# Designing a minibinder against a MafI family immunity protein

The target is a MafI family immunity protein, or possibly one domain of it.

Target sequence: MMVLKIDESKLLTDMYSDEYFPNHLVDKLKSILLTACKEIESQKPKKLEELYTITCQATELINDLQGEFEESDSEIETVARDDIVSSFEYIATMYGFTNADLEELVATRDW

Starting minibinder: SDEEAIEAVRKRIRKIKRLARNKEEALEDLERHKKFIERKYGGKSVYRRLLEIIEEELEKVASQ

Predicted complex (target, then binder):
């Protein structure tokens, strides 16, 4: 998946380097983030509310991954939560939203 | 290698200490990782060392 503004290698770096998280599930997480980036490039949000709609939809897809992590004896927990939020912050910044509220970016999370 | 496993556990402990919002969250995170270490390294010679490292940290946090 190709996106114009994002260096993929900066996404989810703590989760990839931590053996607690299965790499194939972190890959699914990254794919959700990259799809959100593609939606931002397509929809070209001009207001924070429009950005938050896109990132919250991605967050809901991440919520759906929790069962898969649990089945692999893993969990979206403190380290994962920080890494996911940091990745959304990077995305928001690269698309020009340097004033995004981190809690709003992931407001629909249940992790 | 044993050294890589030890460093991975120490790195995870440092992350938990930095990111946990309170004592209870840190203890929960450390206990979760202790179970992971048992699943992955139980039966291997390095396991006792990993367990010592994480149990020492659990005791330190619990005593704060």

All structures and binding outcomes described here come from computation, not measurement.

## Helix 1 and the adjoining loop

The first variant, Leu19Ile/Arg21Lys/Asp29His, has much lower predicted affinity than the starting design. In that design, binder Leu19 packs against target Asp82, Arg21 sits near the like charge of target Arg81, and Asp29 hydrogen-bonds to target Thr78. The variant cannot be placed reliably on the target, and no single substitution can be blamed. The parent, meaning the best design so far, is unchanged.

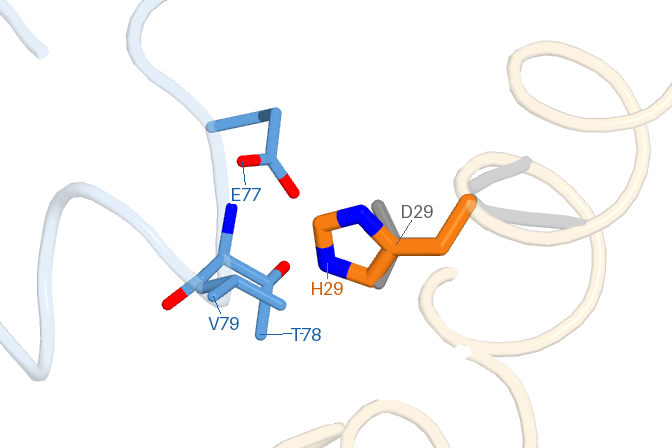
Asp29His overlaid on the parent's pose near target Glu77, Thr78 and Val79, with the old side chain gray, the new one orange and target residues blue. Dashes in these pictures mark polar contacts in a single prediction; only those that persist from model to model count as bonds in the text.

Lys15Ile/Leu19Phe/His33Tyr is predicted to be very harmful. The parent's Lys15 forms a salt bridge with target Asp14 and lies against target Val79, while its His33 only grazes target Tyr20. Isoleucine cannot supply the charge, and phenylalanine adds bulk beside target Asp82. Either might matter, but the variant has no dependable pose to examine.

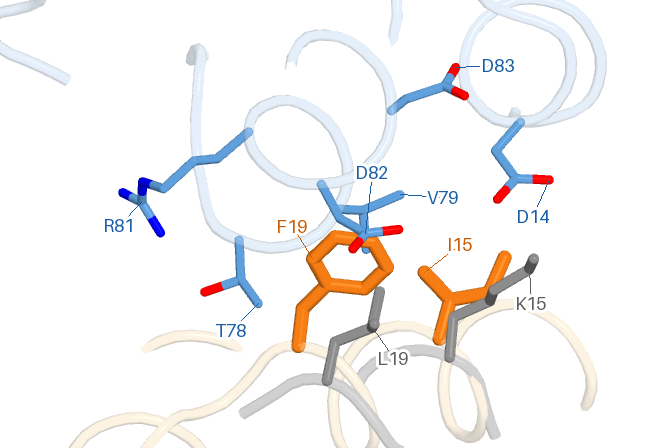
Leu19Phe and Lys15Ile overlaid on the parent's pose near target Asp14, Val79 and Asp82.

With Ala8Thr, predicted affinity is lower. The binder's alanine in helix 1 scarcely reaches target Glu19, whereas the larger threonine packs against it. This added contact does not explain the decline, and the parent keeps its alanine.

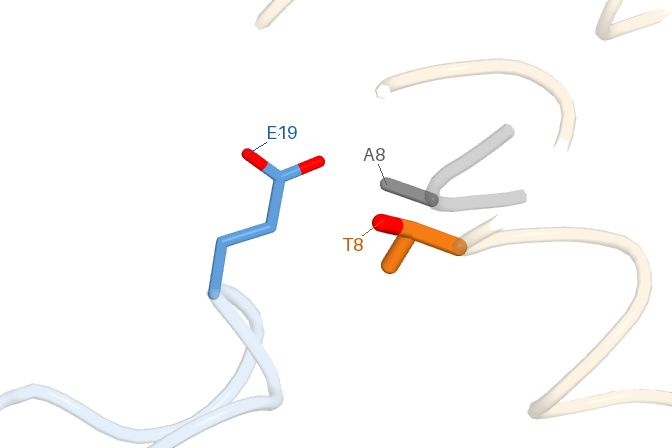
Ala8Thr beside target Glu19.

Predicted affinity is far lower for Ala8Tyr/Lys15Arg. Binder Tyr8 hydrogen-bonds to target Asp18 and the backbone of Tyr20, and Arg15 keeps the salt bridge to target Asp14 while adding a hydrogen bond to Ser17. However, binder Lys11 loses its own bond to Ser17, and Arg12 and Arg32 lose packing on target Val79 and Tyr20, respectively. The larger side chains may gain their contacts at their neighbors' expense.

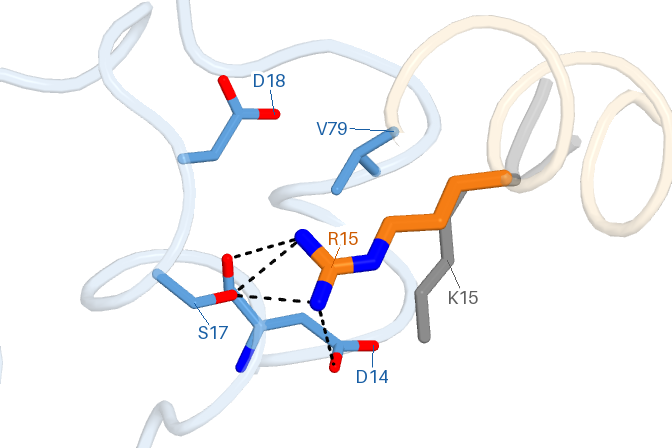
Lys15Arg among target Asp14, Ser17, Asp18 and Val79.

Leu19Lys is predicted to be strongly harmful. Lysine retains the packing on target Asp82, adds a salt bridge to it and reaches target Val79. Meanwhile, the binder loses its links from Lys15 to target Asp14, from Lys11 to Ser17 and from Arg32 to Tyr20. A new ion pair apparently does not repay the disturbance to the rest of the interface, so Leu19 stays.

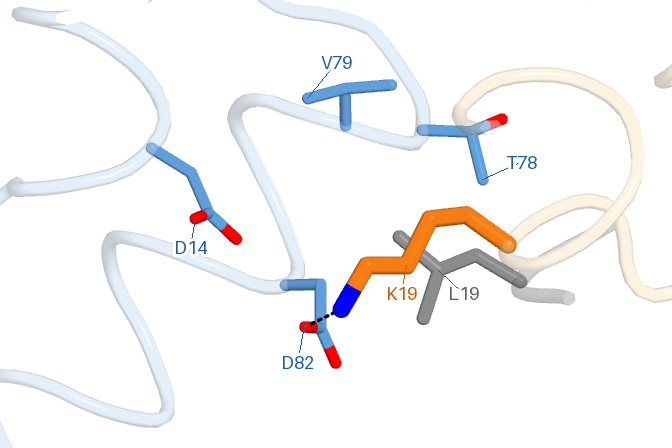
Leu19Lys near target Asp14, Thr78, Val79 and Asp82.

## Helices 2 and 3 and the surface around target Tyr20

Lys60Glu, in helix 3, gives lower predicted affinity. Neither side chain makes lasting contact with the target, although binder Lys11 loses its bond to target Ser17 and Arg21 approaches the like charge of target Arg109. The cause is unclear, but making the binder more negative may be unfavorable against such an acidic surface.

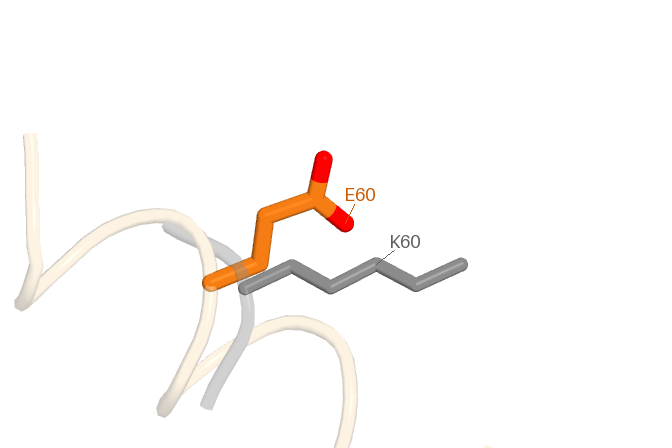
Lys60Glu, with no target residue near enough to be drawn.

For His33Tyr alone, predicted affinity is higher, and this variant becomes the parent. Tyrosine, like histidine, only brushes target Tyr20. Elsewhere, binder Glu25 gains a hydrogen bond to target Thr78, while Arg12 and Arg32 give up some packing. The larger ring may subtly reposition helix 2, though the contacts offer no clear explanation. The result suggests that His33Tyr was not the main problem in the earlier triple variant.

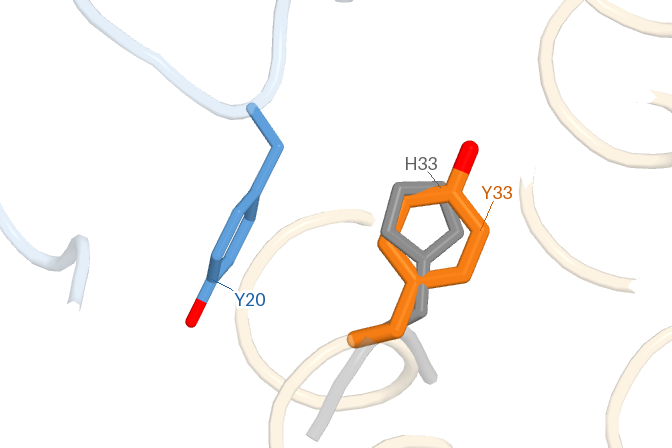
His33Tyr beside target Tyr20.

Arg12Asn/Leu19Asn/Arg32Tyr is predicted to be highly harmful and yields no trustworthy pose. In the parent, Arg12 forms salt bridges with target Asp18 and Glu77, and Arg32 with target Glu75. Neutral replacements cannot make these pairs, and asparagine also removes the nonpolar side chain that rests on target Asp82. These effects cannot be separated.

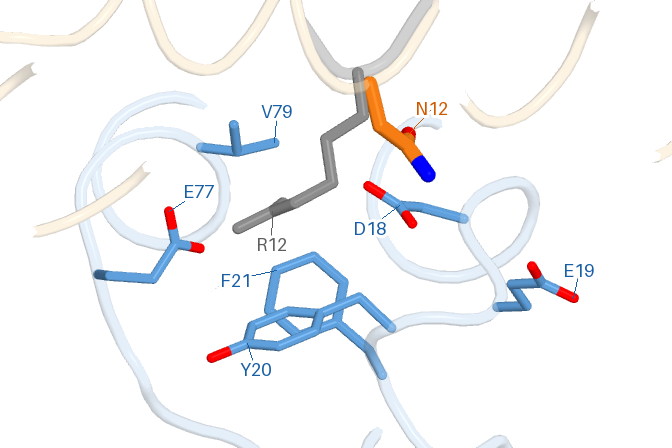
Arg12Asn overlaid on the parent's pose near target Asp18, Tyr20, Glu77 and Val79.

The variant Glu25Lys/Phe36Tyr/Ile37Ala has far lower predicted affinity. Binder Glu25 pairs with target Arg81 and hydrogen-bonds to Thr78, but lysine loses both interactions and faces Arg81 with a like charge. Binder Tyr36 keeps phenylalanine's packing on target Tyr20 but not on Glu19, and Tyr41 also stops packing on Glu19. Position 37 has no persistent target contact with either residue. The charge reversal is a plausible cause, though it is not tested alone.

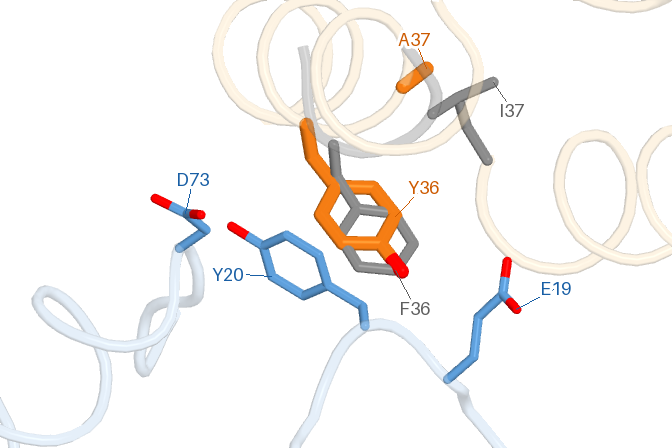
Phe36Tyr and Ile37Ala near target Glu19, Tyr20 and Asp73.

Predicted affinity is also much lower with Asp29Arg/Arg39Lys/Lys40Glu, whose placement is uncertain. In the parent, Asp29 bonds to target Thr78, while Arg39 and Lys40 form salt bridges with target Asp73 and Glu19, respectively. Lysine preserves the charge at position 39, but glutamate at position 40 would probably turn attraction into repulsion.

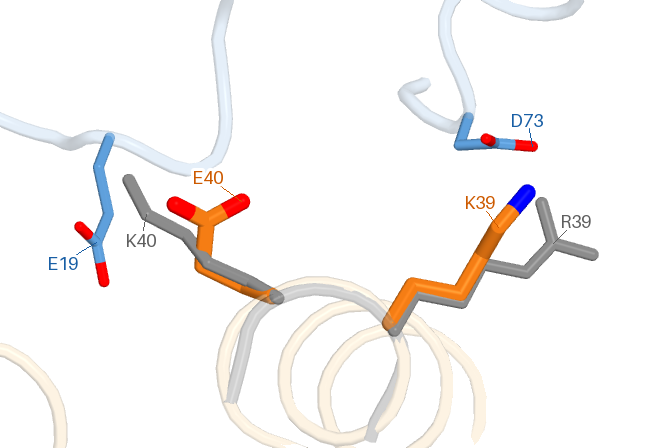
Lys40Glu and Arg39Lys overlaid on the parent's pose near target Glu19 and Asp73.

## The surface around target Asp18, Thr78 and Val79

Leu19Trp/Ala20Val/Asp29Gln is predicted to be very harmful, and no convincing complex emerges. The parent's Leu19 rests on target Asp82, while its loop residue Ala20 skims target Thr78 and its Asp29 hydrogen-bonds to that threonine. All three replacements are larger, so crowding is one possible explanation.

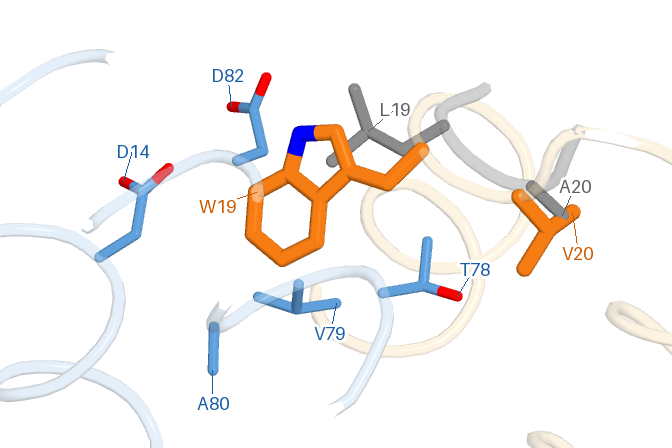
Leu19Trp and Ala20Val overlaid on the parent's pose near target Thr78, Val79 and Asp82.

Val9Ala/Arg12His/Lys44Glu gives higher predicted affinity, and all three substitutions pass into the new parent. Binder His12 gives up arginine's salt bridges to target Asp18 and Glu77. Instead, it hydrogen-bonds to Asp18 and extends its packing beyond Asp18 and Tyr20 to target Phe21 and Val79. A compact polar ring plausibly suits this partly nonpolar site. Binder positions 9 and 44 make no sustained target contact, but indirect contributions cannot be excluded.

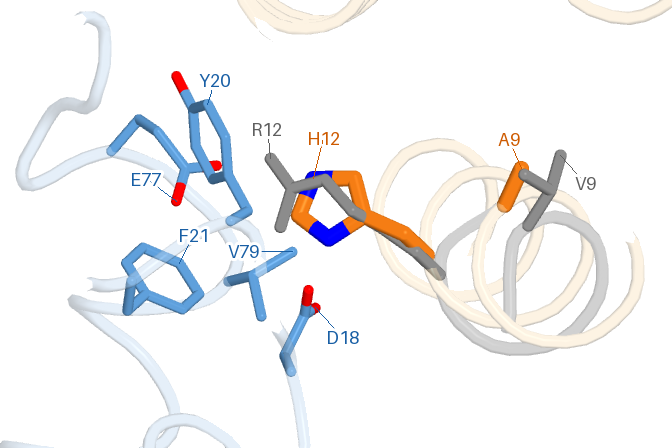
Arg12His and Val9Ala, with target Asp18, Tyr20, Phe21, Glu77 and Val79.

Ala8Thr/Glu57Gly is predicted to be helpful and becomes the next parent. Binder Thr8 packs on target Asp18, where alanine had no stable contact, and Asp29 gains packing on target Glu77 and a hydrogen bond to the Thr78 backbone. Position 57 in helix 3 remains out of contact. Ala8Thr alone was predicted to be harmful in the starting design, where it met target Glu19. Its effect may therefore depend on its neighbors, or the gain may come from Glu57Gly.

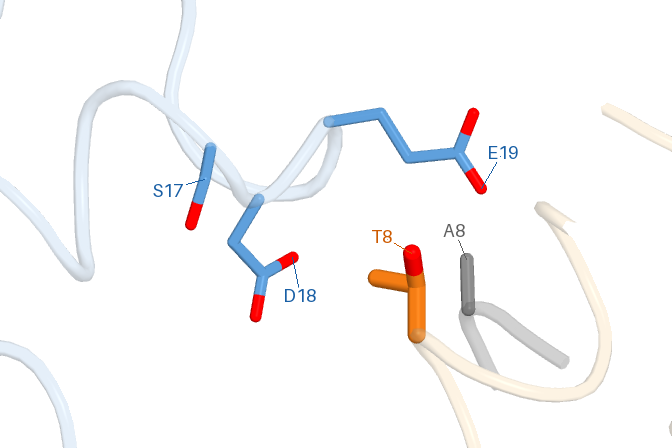
Ala8Thr near target Ser17, Asp18 and Glu19.

With His12Asp/Tyr33Asp/Arg39Asn, predicted affinity is far lower and the pose is unresolved. The variant removes the His12 ring, the Tyr33 ring that now packs on target Tyr20, and the Arg39 charge that pairs with target Asp73. The new aspartates would also bring negative charge toward an acidic surface, so several causes are plausible.

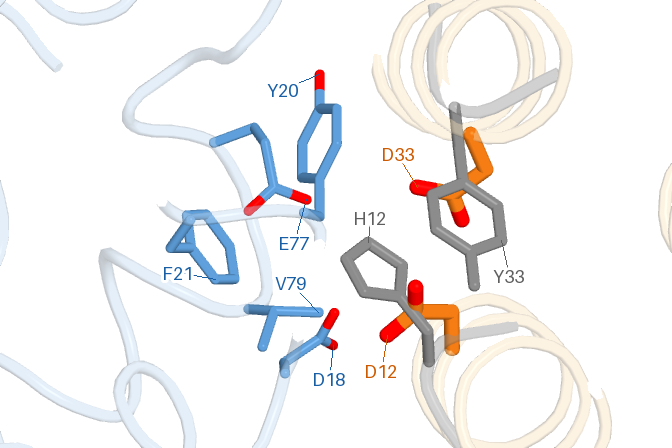
His12Asp and Tyr33Asp overlaid on the parent's pose near target Asp18, Tyr20, Phe21 and Glu77.

Ile16Phe alone is predicted to be severely harmful. The binder's isoleucine in helix 1 only lightly touches target Glu77, Thr78 and Val79, yet phenylalanine leaves no reliable pose. Light contact need not mean spare room: the ring may crowd this stretch of the target or disturb the binder's own packing.

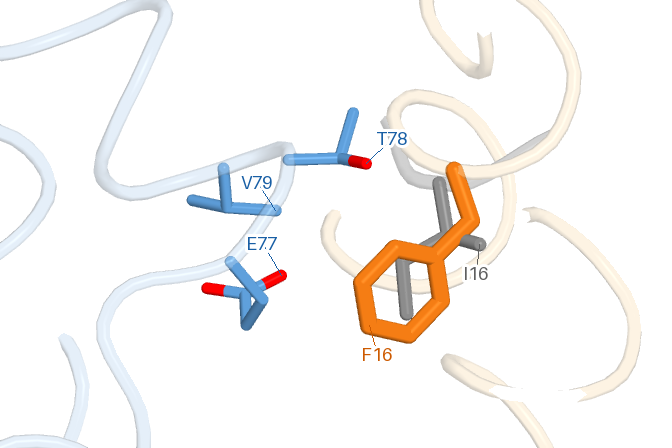
Ile16Phe overlaid on the parent's pose near target Glu77, Thr78 and Val79.

Asp29Arg on its own gives much lower predicted affinity. Binder Asp29 lies near the like charges of target Glu75 and Glu77, but hydrogen-bonds to both the side chain and backbone of Thr78. Arginine forms a salt bridge with Glu75 and keeps the packing on Glu77, while losing the bonds to Thr78. Those short-range bonds appear to matter more than matching the surrounding charge.

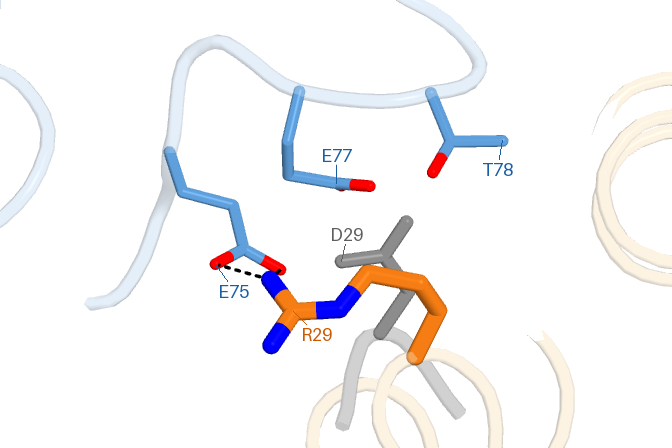
Asp29Arg beside target Glu75, Glu77 and Thr78.

## The interface as a whole

The best design carries Ala8Thr/Val9Ala/Arg12His/His33Tyr/Lys44Glu/Glu57Gly. Its predicted affinity is much higher than that of the starting design, and its interface is modelled with confidence.

Final sequence: SDEEAIETARKHIRKIKRLARNKEEALEDLERYKKFIERKYGGESVYRRLLEIIEEGLEKVASQ

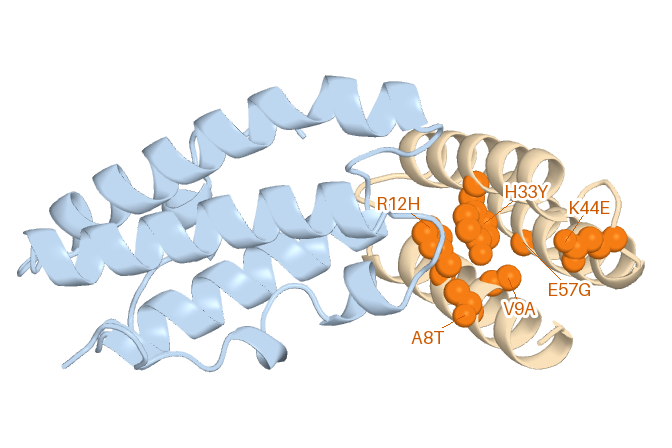
The whole final complex, with the target pale blue, the binder pale orange and side chains that differ from the start shown as orange spheres.

The predictions favor a binder that meets this largely acidic surface with well-placed positive charges. Binder Lys11 and Lys15 pair with target Asp14, Arg32 with Glu75, Arg39 with Asp73, and Lys40 with Glu19. Acidic residues have their places too: binder Glu25 faces target Arg81, and the short Asp29 hydrogen-bonds to target Thr78.

Around target Tyr20, the favored design uses rings: histidine at binder position 12, tyrosine at 33 and phenylalanine at 36, with Tyr41 bonding to nearby target Glu19. Of these, only Tyr33 is supported by a single substitution. The predictions also favor keeping binder Ile16 and Leu19, since every variant that changes either has much lower predicted affinity.

They argue against extra bulk near target Thr78 and Val79, against reversing charges that already have partners, and against gaining a salt bridge at the cost of established contacts.